The target is a VRR-NUC domain-containing protein from Candidatus Colwellbacteria.

Target sequence: MNVQDTRSPVGYMDEKFFAHPLEKRMAVMLDRKGIGYRYRVPVHVIRDGEERETEIDFILFSPIYVRGYGLVKYIEMKNKMSKSARQQQVLLKDNGYVTLIVTAKLMEVFEKNGFLERRKVPTPVAD

Starting nanobody binder, numbered sequentially along the chain: QVQLVESGGGLVQPGRSLRLSCAASGYPLSLYAVAWYRQAPGKQRELVASILSSGRTGYADSVKGRFTISRDNGKNTVYLQMNSLKPEDTAVYYCNVQVRDYWGQGTQVTVSS

Predicted complex (target, then binder):
């Protein structure tokens, strides 16, 4: 597990260390589009009646519209959709973090097509 | 501004019941994990009960079977029903919204003969 803090401001990939290649690909795309984010963000959740810490791969400074997925603020990178990825998504949603899981396949779609907004101007900031 | 307001505390005899309320303005509680914590004098704050956005609940072992957490989405309020109260339940009870790290001011519960 990489515990280093890589809080680059926006859109820049100089000496940042990413724990997984798929995460680096997302960071490159966010940086090139001028979308600000925090990376590998510790968050608190309640699981089974107990406090736990977990991580979210990317938390955007402001939500963006993503075609087919709506307003997105929280992003998790997974090589493919798995039972454990779905369980984590449910845990996060139960706590108020609605995540978009980006698989390798979906990342390829985003790299080819961009995020493709359905509306010109996003309005609300959830959270 | 977002506000969380706890109410329903008081002085009661052992074996009696109280119902605490946590009301929010400015955001819907149903989207978040909401928890009750308590802190007795000289002790660390402890998680007592929680309700998740799914409606799933959790309880500390010391209160299982006696306390019930619930949510009324129409009133944007979370409740803690506390039955069979014991002197060990004496504490200030706080409401918390985990994702937003919002806390109420606390409500005192005192259980004594």
């Amino acid at each position: 597990m990489n515990v280093q803090d890589t809080r680059s401001p926006v859109g820049y990939m100089d000496e940042k260390f990413f724990a997984h290649p798929l995460e680096k690909r997302m960071a490159v795309m966010l940086d090139r589009k001028g979308i600000g984010y925090r990376y590998r963000v510790p968050v608190h959740v309640i699981r089974d009646g107990e406090e736990r810490e977990t991580e979210i791969d990317f938390i955007l400074f402001s939500p963006i519209y993503v075609r087919g997925y709506g307003l997105v603020k929280y992003i998790e990178m997974k090589n493919k959709m798995s039972k454990s990825a779905r369980q984590q998504q449910v845990l996060l949603k139960d706590n108020g973090y609605v995540t978009l899981i980006v698989t390798a396949k979906l990342m390829e779609v985003f790299e080819k097509n961009g995020f493709l907004e359905r509306r010109k101007v996003p309005t609300p900031v959830a959270d | 501004q977002v506000q969380l307001v706890e109410s329903g505390g008081g002085l009661v005899q052992p074996g009696r019941s109280l119902r605490l309320s946590c009301a929010a303005s400015g955001y819907p509680l149903s989207l978040y994990a909401v928890a009750w914590y308590r802190q007795a004098p000289g002790k660390q704050r402890e998680l007592v009960a929680s309700i998740l956005s799914s409606g799933r609940t959790g309880y500390a072992d010391s209160v299982k079977g006696r306390f019930t957490i619930s949510r009324d989405n129409g009133k944007n309020t979370v409740y803690l029903q506390m039955n069979s109260l014991k002197p060990e339940d004496t504490a200030v009870y706080y409401c918390n919204v985990q994702v937003r790290d919002y806390w109420g001011q606390g409500t005192q519960v005192t259980v004594s003969s």

Every structure and outcome described here is a computational prediction, not a measurement.

What happens when the binder's CDR2 changes from S to A at position 53? The modelled interface improves. S53 hydrogen-bonds to the backbone of target K93 and D94, at the end of a helix. Alanine gives up those side-chain bonds, but keeps the backbone pairing and close contact with D94 and adds another hydrogen bond to it from its own backbone. The main chain seems to do the important work here. The mutant becomes the working design.

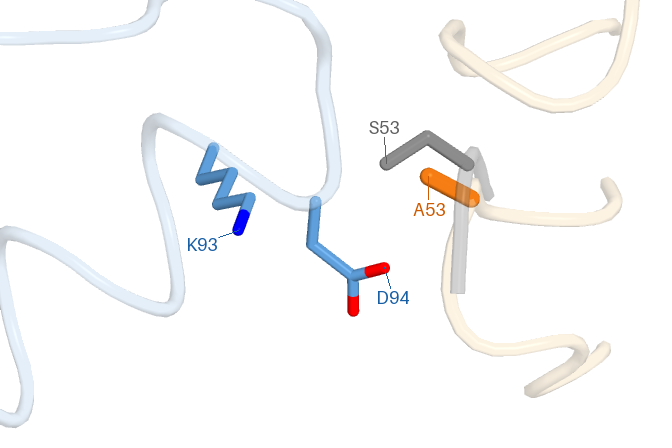
S to A at position 53 beside target K93 and D94, with the old side chain gray, the new one orange and target residues blue. These views use one predicted model apiece and draw its polar contacts as dashes; the discussion ignores those that don't recur across predictions.

How does the design respond to A to G at position 33, in CDR1? The result is a large predicted loss. The backbone hydrogen bond with target N95 survives, but the methyl group that rests against N95 is gone. Glycine probably leaves a gap and may also loosen the loop.

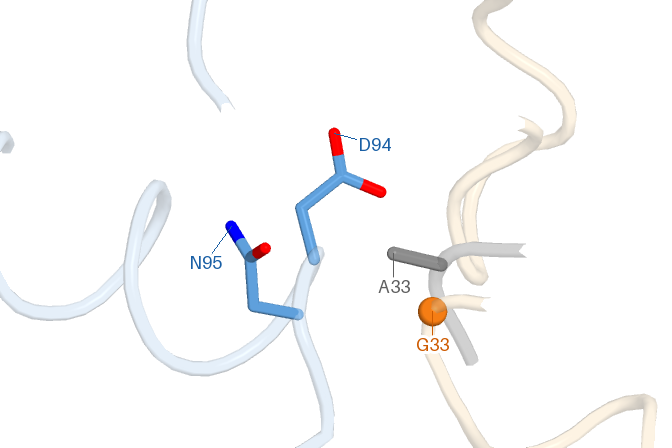
A to G at position 33, with target D94 and N95.

What about A to Y at position 33? The modelled interface deteriorates sharply. Alanine sits snugly against target N95, whereas the tyrosine design cannot be placed reliably on the target. The ring is probably too large for the space.

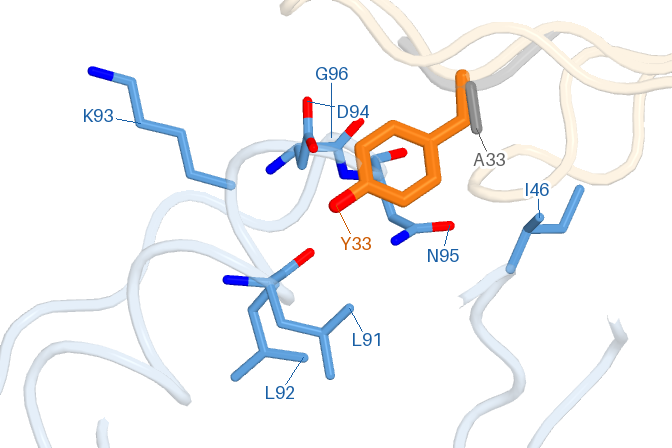
A to Y at position 33, overlaid on the earlier design's pose, with target I46 and L91 through G96.

How does A to L at position 33 fare? It brings a large predicted loss. Leucine is nonpolar like alanine, yet the well-defined fit against target N95 gives way to an uncertain placement, suggesting that size is the obstacle.

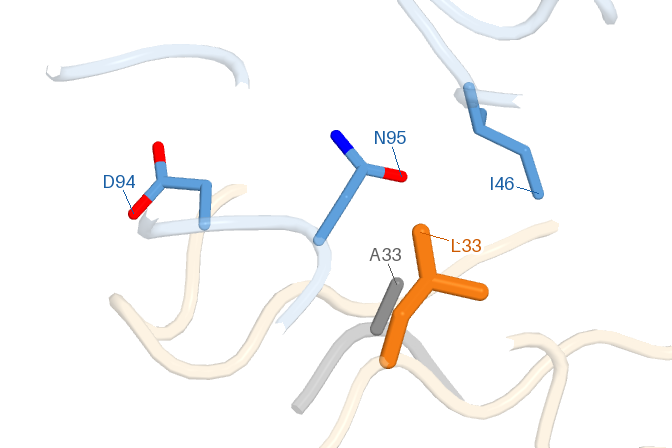
A to L at position 33, with target I46, D94 and N95.

And A to H at position 33? The modelled interface deteriorates severely. Histidine could in principle hydrogen-bond with target N95, but no dependable binding arrangement emerges. Taken together, these mutations suggest that the site has room for a methyl group and benefits from having it filled. A33 stays.

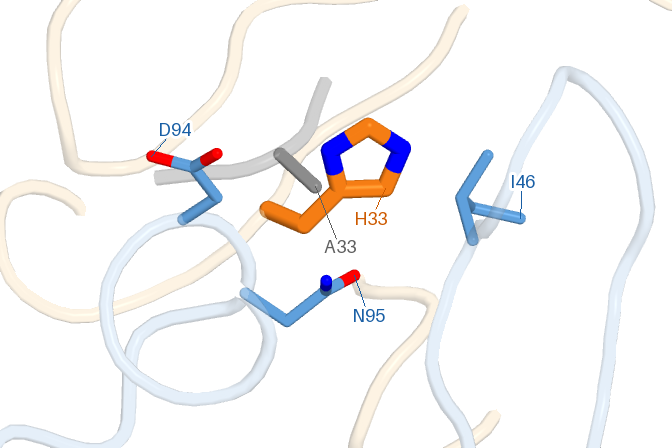
A to H at position 33, with target I46, D94 and N95.

What follows from S to D at position 54, in CDR2? A large predicted loss follows. S54 hydrogen-bonds to target D94 through both backbone and side chain, while the mutant has no trustworthy pose. Aspartate would replace a hydrogen-bond donor with a negative charge beside another negative charge, so repulsion is the likely cause.

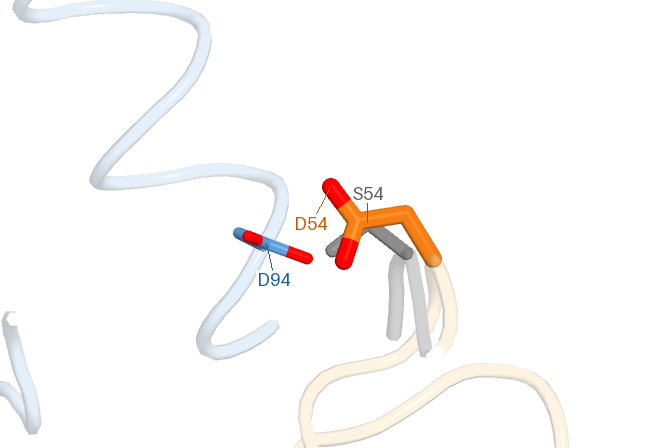
S to D at position 54, overlaid on the earlier design's pose, with target D94.

What does S to W at position 50, in CDR2, do? The modelled interface deteriorates greatly. Serine touches I46 on a target strand. Tryptophan reaches G49 as well, but the binder shifts: its A33 loses the backbone bond with target N95, its L47 leaves target E50, and its V99 leaves target G96. The double ring appears to fit only by displacing the binder.

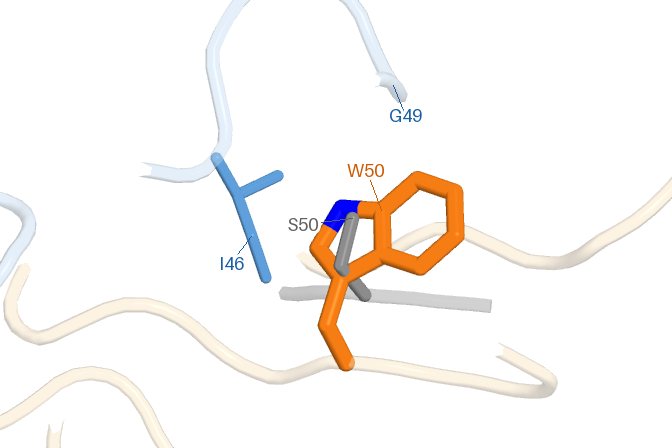
S to W at position 50, with target I46 and G49.

Where does A to N at position 53 lead? It leads to a predicted loss. Asparagine keeps alanine's contacts with target D94 and adds a hydrogen bond to the backbone of target K93, but the bond between binder A33 and target N95 disappears. Both serine and asparagine reach K93 and both trail alanine, so that bond seems to offer little.

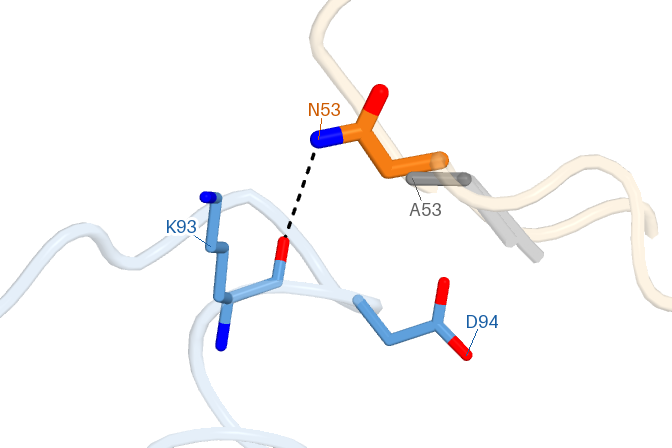
A to N at position 53, with target K93 and D94.

What is the effect of Q to I at position 98, in CDR3? It yields a predicted gain. Glutamine only grazes target H44, I46 and E51, while isoleucine settles against H44 and I46. A branched hydrocarbon probably suits the ring and nonpolar side chain on this strand better than a flexible amide does. I98 joins A53 in the working design.

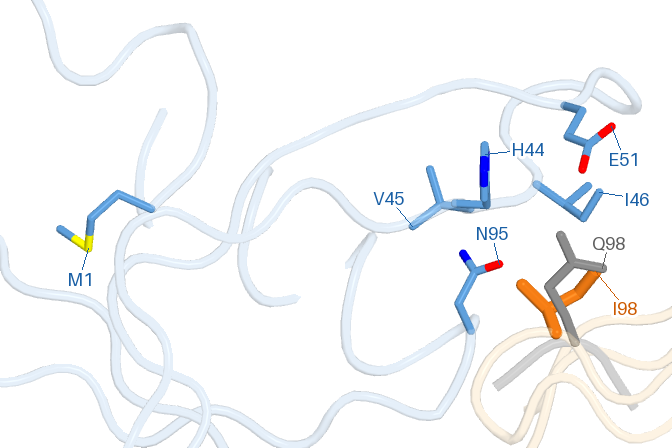
Q to I at position 98, with target M1, H44, V45, I46, E51 and N95.

How does Y to M at position 32, in CDR1, turn out? The modelled interface deteriorates. Tyrosine lightly brushes target D94, N95 and G96, whereas methionine makes no consistent contact, and neighbouring binder A33 loses its backbone bond with N95. The ring may help hold CDR1 in shape despite touching the target so little.

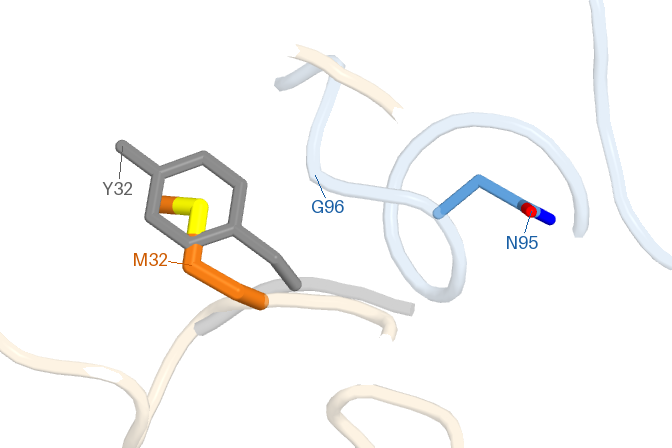
Y to M at position 32, with target N95 and G96.

What comes of V to I at position 99, in CDR3? The outcome is a predicted loss. Valine lies against G96 and Y97 in a target loop, and isoleucine keeps those contacts while also reaching target Y74. The contacts alone do not explain the loss, though mild crowding is possible.

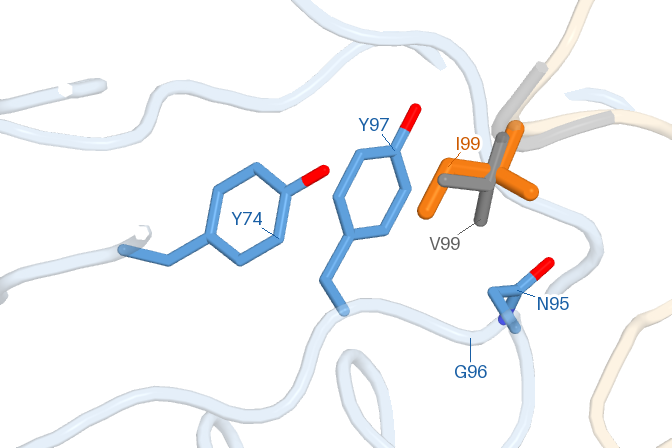
V to I at position 99, with target Y74, N95, G96 and Y97.

What about I to V at position 98? The modelled interface is essentially unchanged. Valine meets target H44 and I46 just as isoleucine does, and binder V99 picks up contact with target N95. Either branched nonpolar residue seems adequate, and the working design keeps I98.

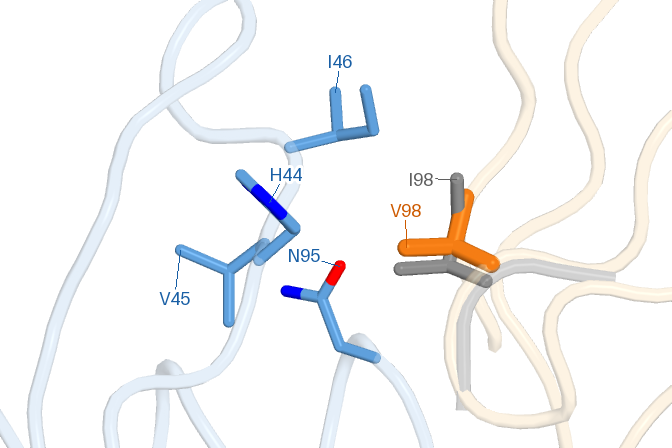
I to V at position 98, with target H44, V45, I46 and N95.

What happens with L to E at position 52, in CDR2? There is a large predicted loss. Leucine spans target I46 and D94. Glutamate leaves I46, forms a salt bridge with target R47 and hydrogen-bonds to the backbone of target D48, but its charge lies near the acidic D48 and D94.

Binder L47 and S50 gain contacts with target G49, while binder A53 and S54 lose backbone hydrogen bonds to D94. Binder R56 loses its salt bridge with D94 and ends up near the like-charged R47. The new attractions apparently cannot offset the repulsion and the disrupted grip on D94.

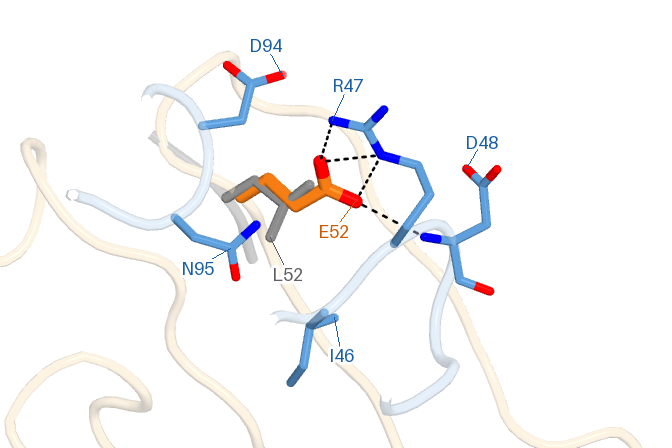
L to E at position 52, with target I46, R47, D48, D94 and N95.

How does the design take V to A at position 99? There is no clear predicted gain or loss. Alanine still touches target G96 and Y97, while binder Y32 gains contact with G96 and binder L47 with target E51. A small side chain seems sufficient here, but V99 is retained.

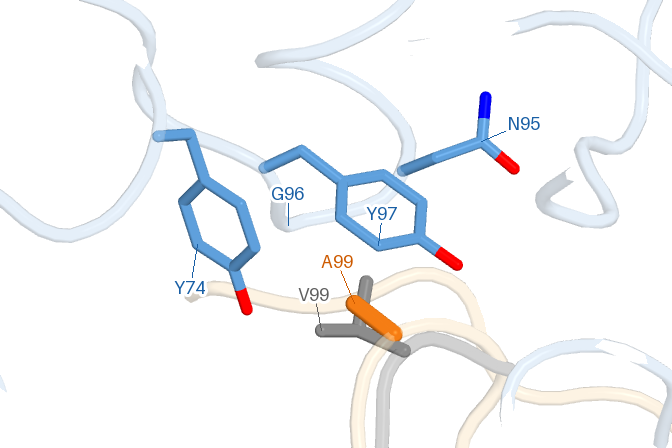
V to A at position 99, with target Y74, N95, G96 and Y97.

What results from L to W at position 52? The modelled interface deteriorates drastically. Leucine's fit against target I46 and D94 gives way to a complex too uncertain to interpret. With glutamate also faring poorly, the position appears to need both nonpolar character and moderate size.

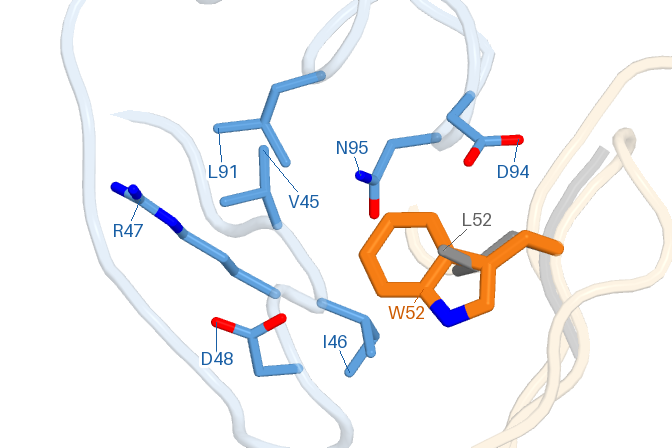
L to W at position 52, overlaid on the earlier design's pose, with target V45 through D48, L91, D94 and N95.

What does D to W at position 101, in CDR3, bring? The modelled interface improves. Aspartate has no lasting contact with the target, but tryptophan lies against target H44 and E51, and binder I98 now reaches target V45 too. The broad ring probably helps by covering more of the strand surface, and removing a negative charge near E51 may contribute. The working design now carries A53, I98 and W101.

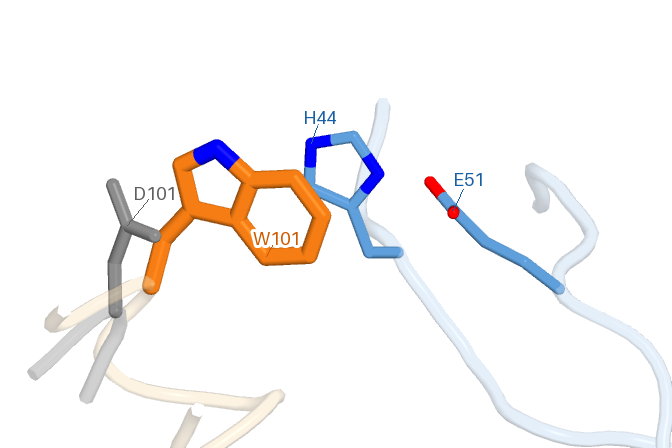
D to W at position 101, with target H44 and E51.

What is the result of I to T at position 98? It is a predicted loss. Isoleucine's contacts with target H44, V45 and I46 are replaced by glancing ones with N95 and Y97, and binder R56 loses its salt bridge with target D94. Threonine is shaped much like valine, which was tolerated before W101 was added, so its polar hydroxyl is the likely problem.

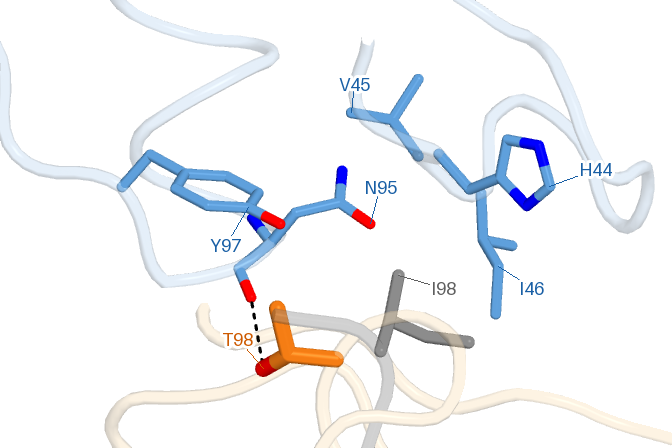
I to T at position 98, with target H44, V45, I46, N95 and Y97.

With W101 present, how does V to A at position 99 fare? The modelled interface holds roughly steady. Both residues touch target G96 and Y97, again suggesting that valine's extra carbons add little. The working design keeps V99.

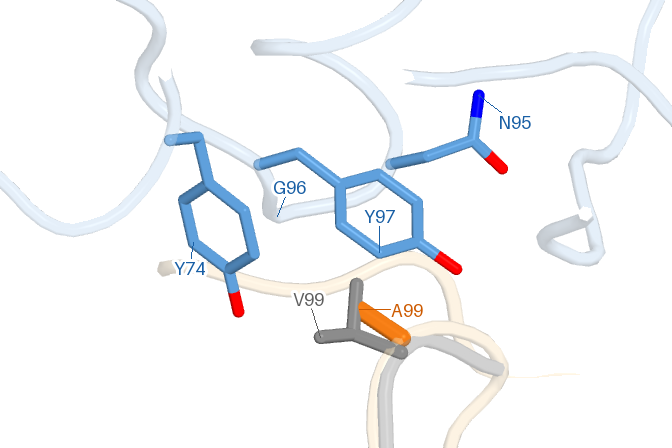
V to A at position 99 in the W101 design, with target Y74, N95, G96 and Y97.

What happens with S to F at position 50? The prediction stays about level. Phenylalanine keeps serine's contact with target I46 and adds G49, while binder R56 loses its salt bridge with target D94. These changes may cancel out. The single ring seems to fit where the larger tryptophan displaced an earlier design, but it brings no advantage, so S50 stays.

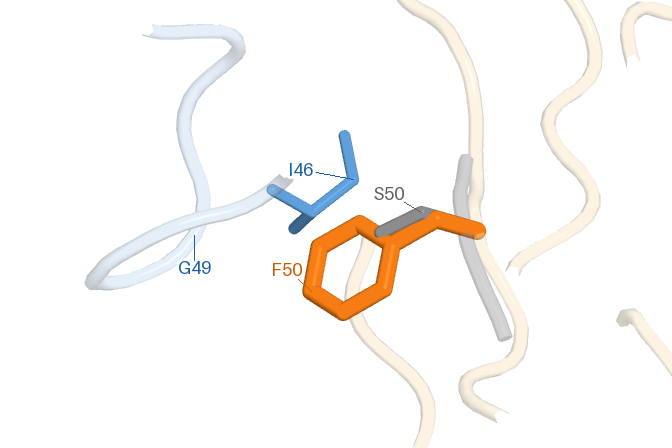
S to F at position 50, with target I46 and G49.

The best design overall combines S to A at position 53, Q to I at position 98 and D to W at position 101. It shows a large predicted gain over the starting nanobody, and its interface is modelled with confidence.

Final sequence: QVQLVESGGGLVQPGRSLRLSCAASGYPLSLYAVAWYRQAPGKQRELVASILASGRTGYADSVKGRFTISRDNGKNTVYLQMNSLKPEDTAVYYCNVIVRWYWGQGTQVTVSS

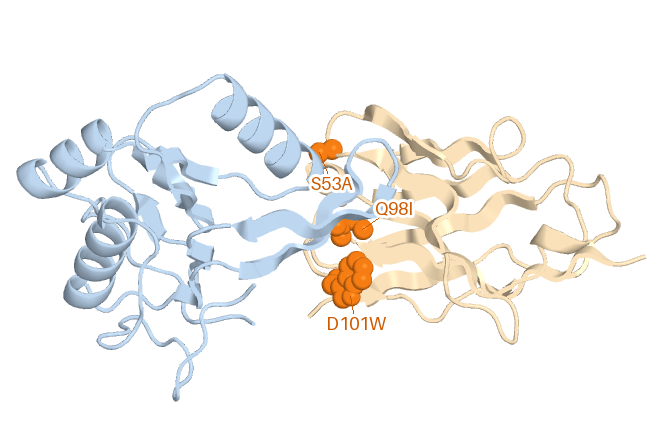
The whole final complex, with the target pale blue, the binder pale orange and side chains that differ from the start as orange spheres.

At the target's helix end, the predictions favor a close fit built on backbone hydrogen bonds and small side chains. Binder A33 pairs with target N95, while A53 and S54 hold target D94, with Y32 probably supporting CDR1. Binder R56 adds a salt bridge to D94, although one design loses it without a net predicted cost. Medium-sized, nonpolar L52 links D94 to the target's I46.

Along the target's strands, the predictions favor nonpolar coverage: isoleucine or perhaps valine at binder position 98 against H44 and I46, and tryptophan at 101 against H44 and E51. Framework residues Y37, which hydrogen-bonds to target E51, and L47, which touches target I46 and E50, also contribute contacts but were never varied. Valine or alanine suffices at position 99, beside target G96 and Y97, and serine or phenylalanine at 50.

The predictions argue against acidic residues at binder positions 52 and 54, near target D94, and against tryptophan at 50 or 52. They also disfavor glycine or bulky residues at 33, methionine at 32, polar side chains at 53 and 98, and isoleucine at 99. Above all, they favor adding contact along the strands while leaving the fit around D94 and N95 intact.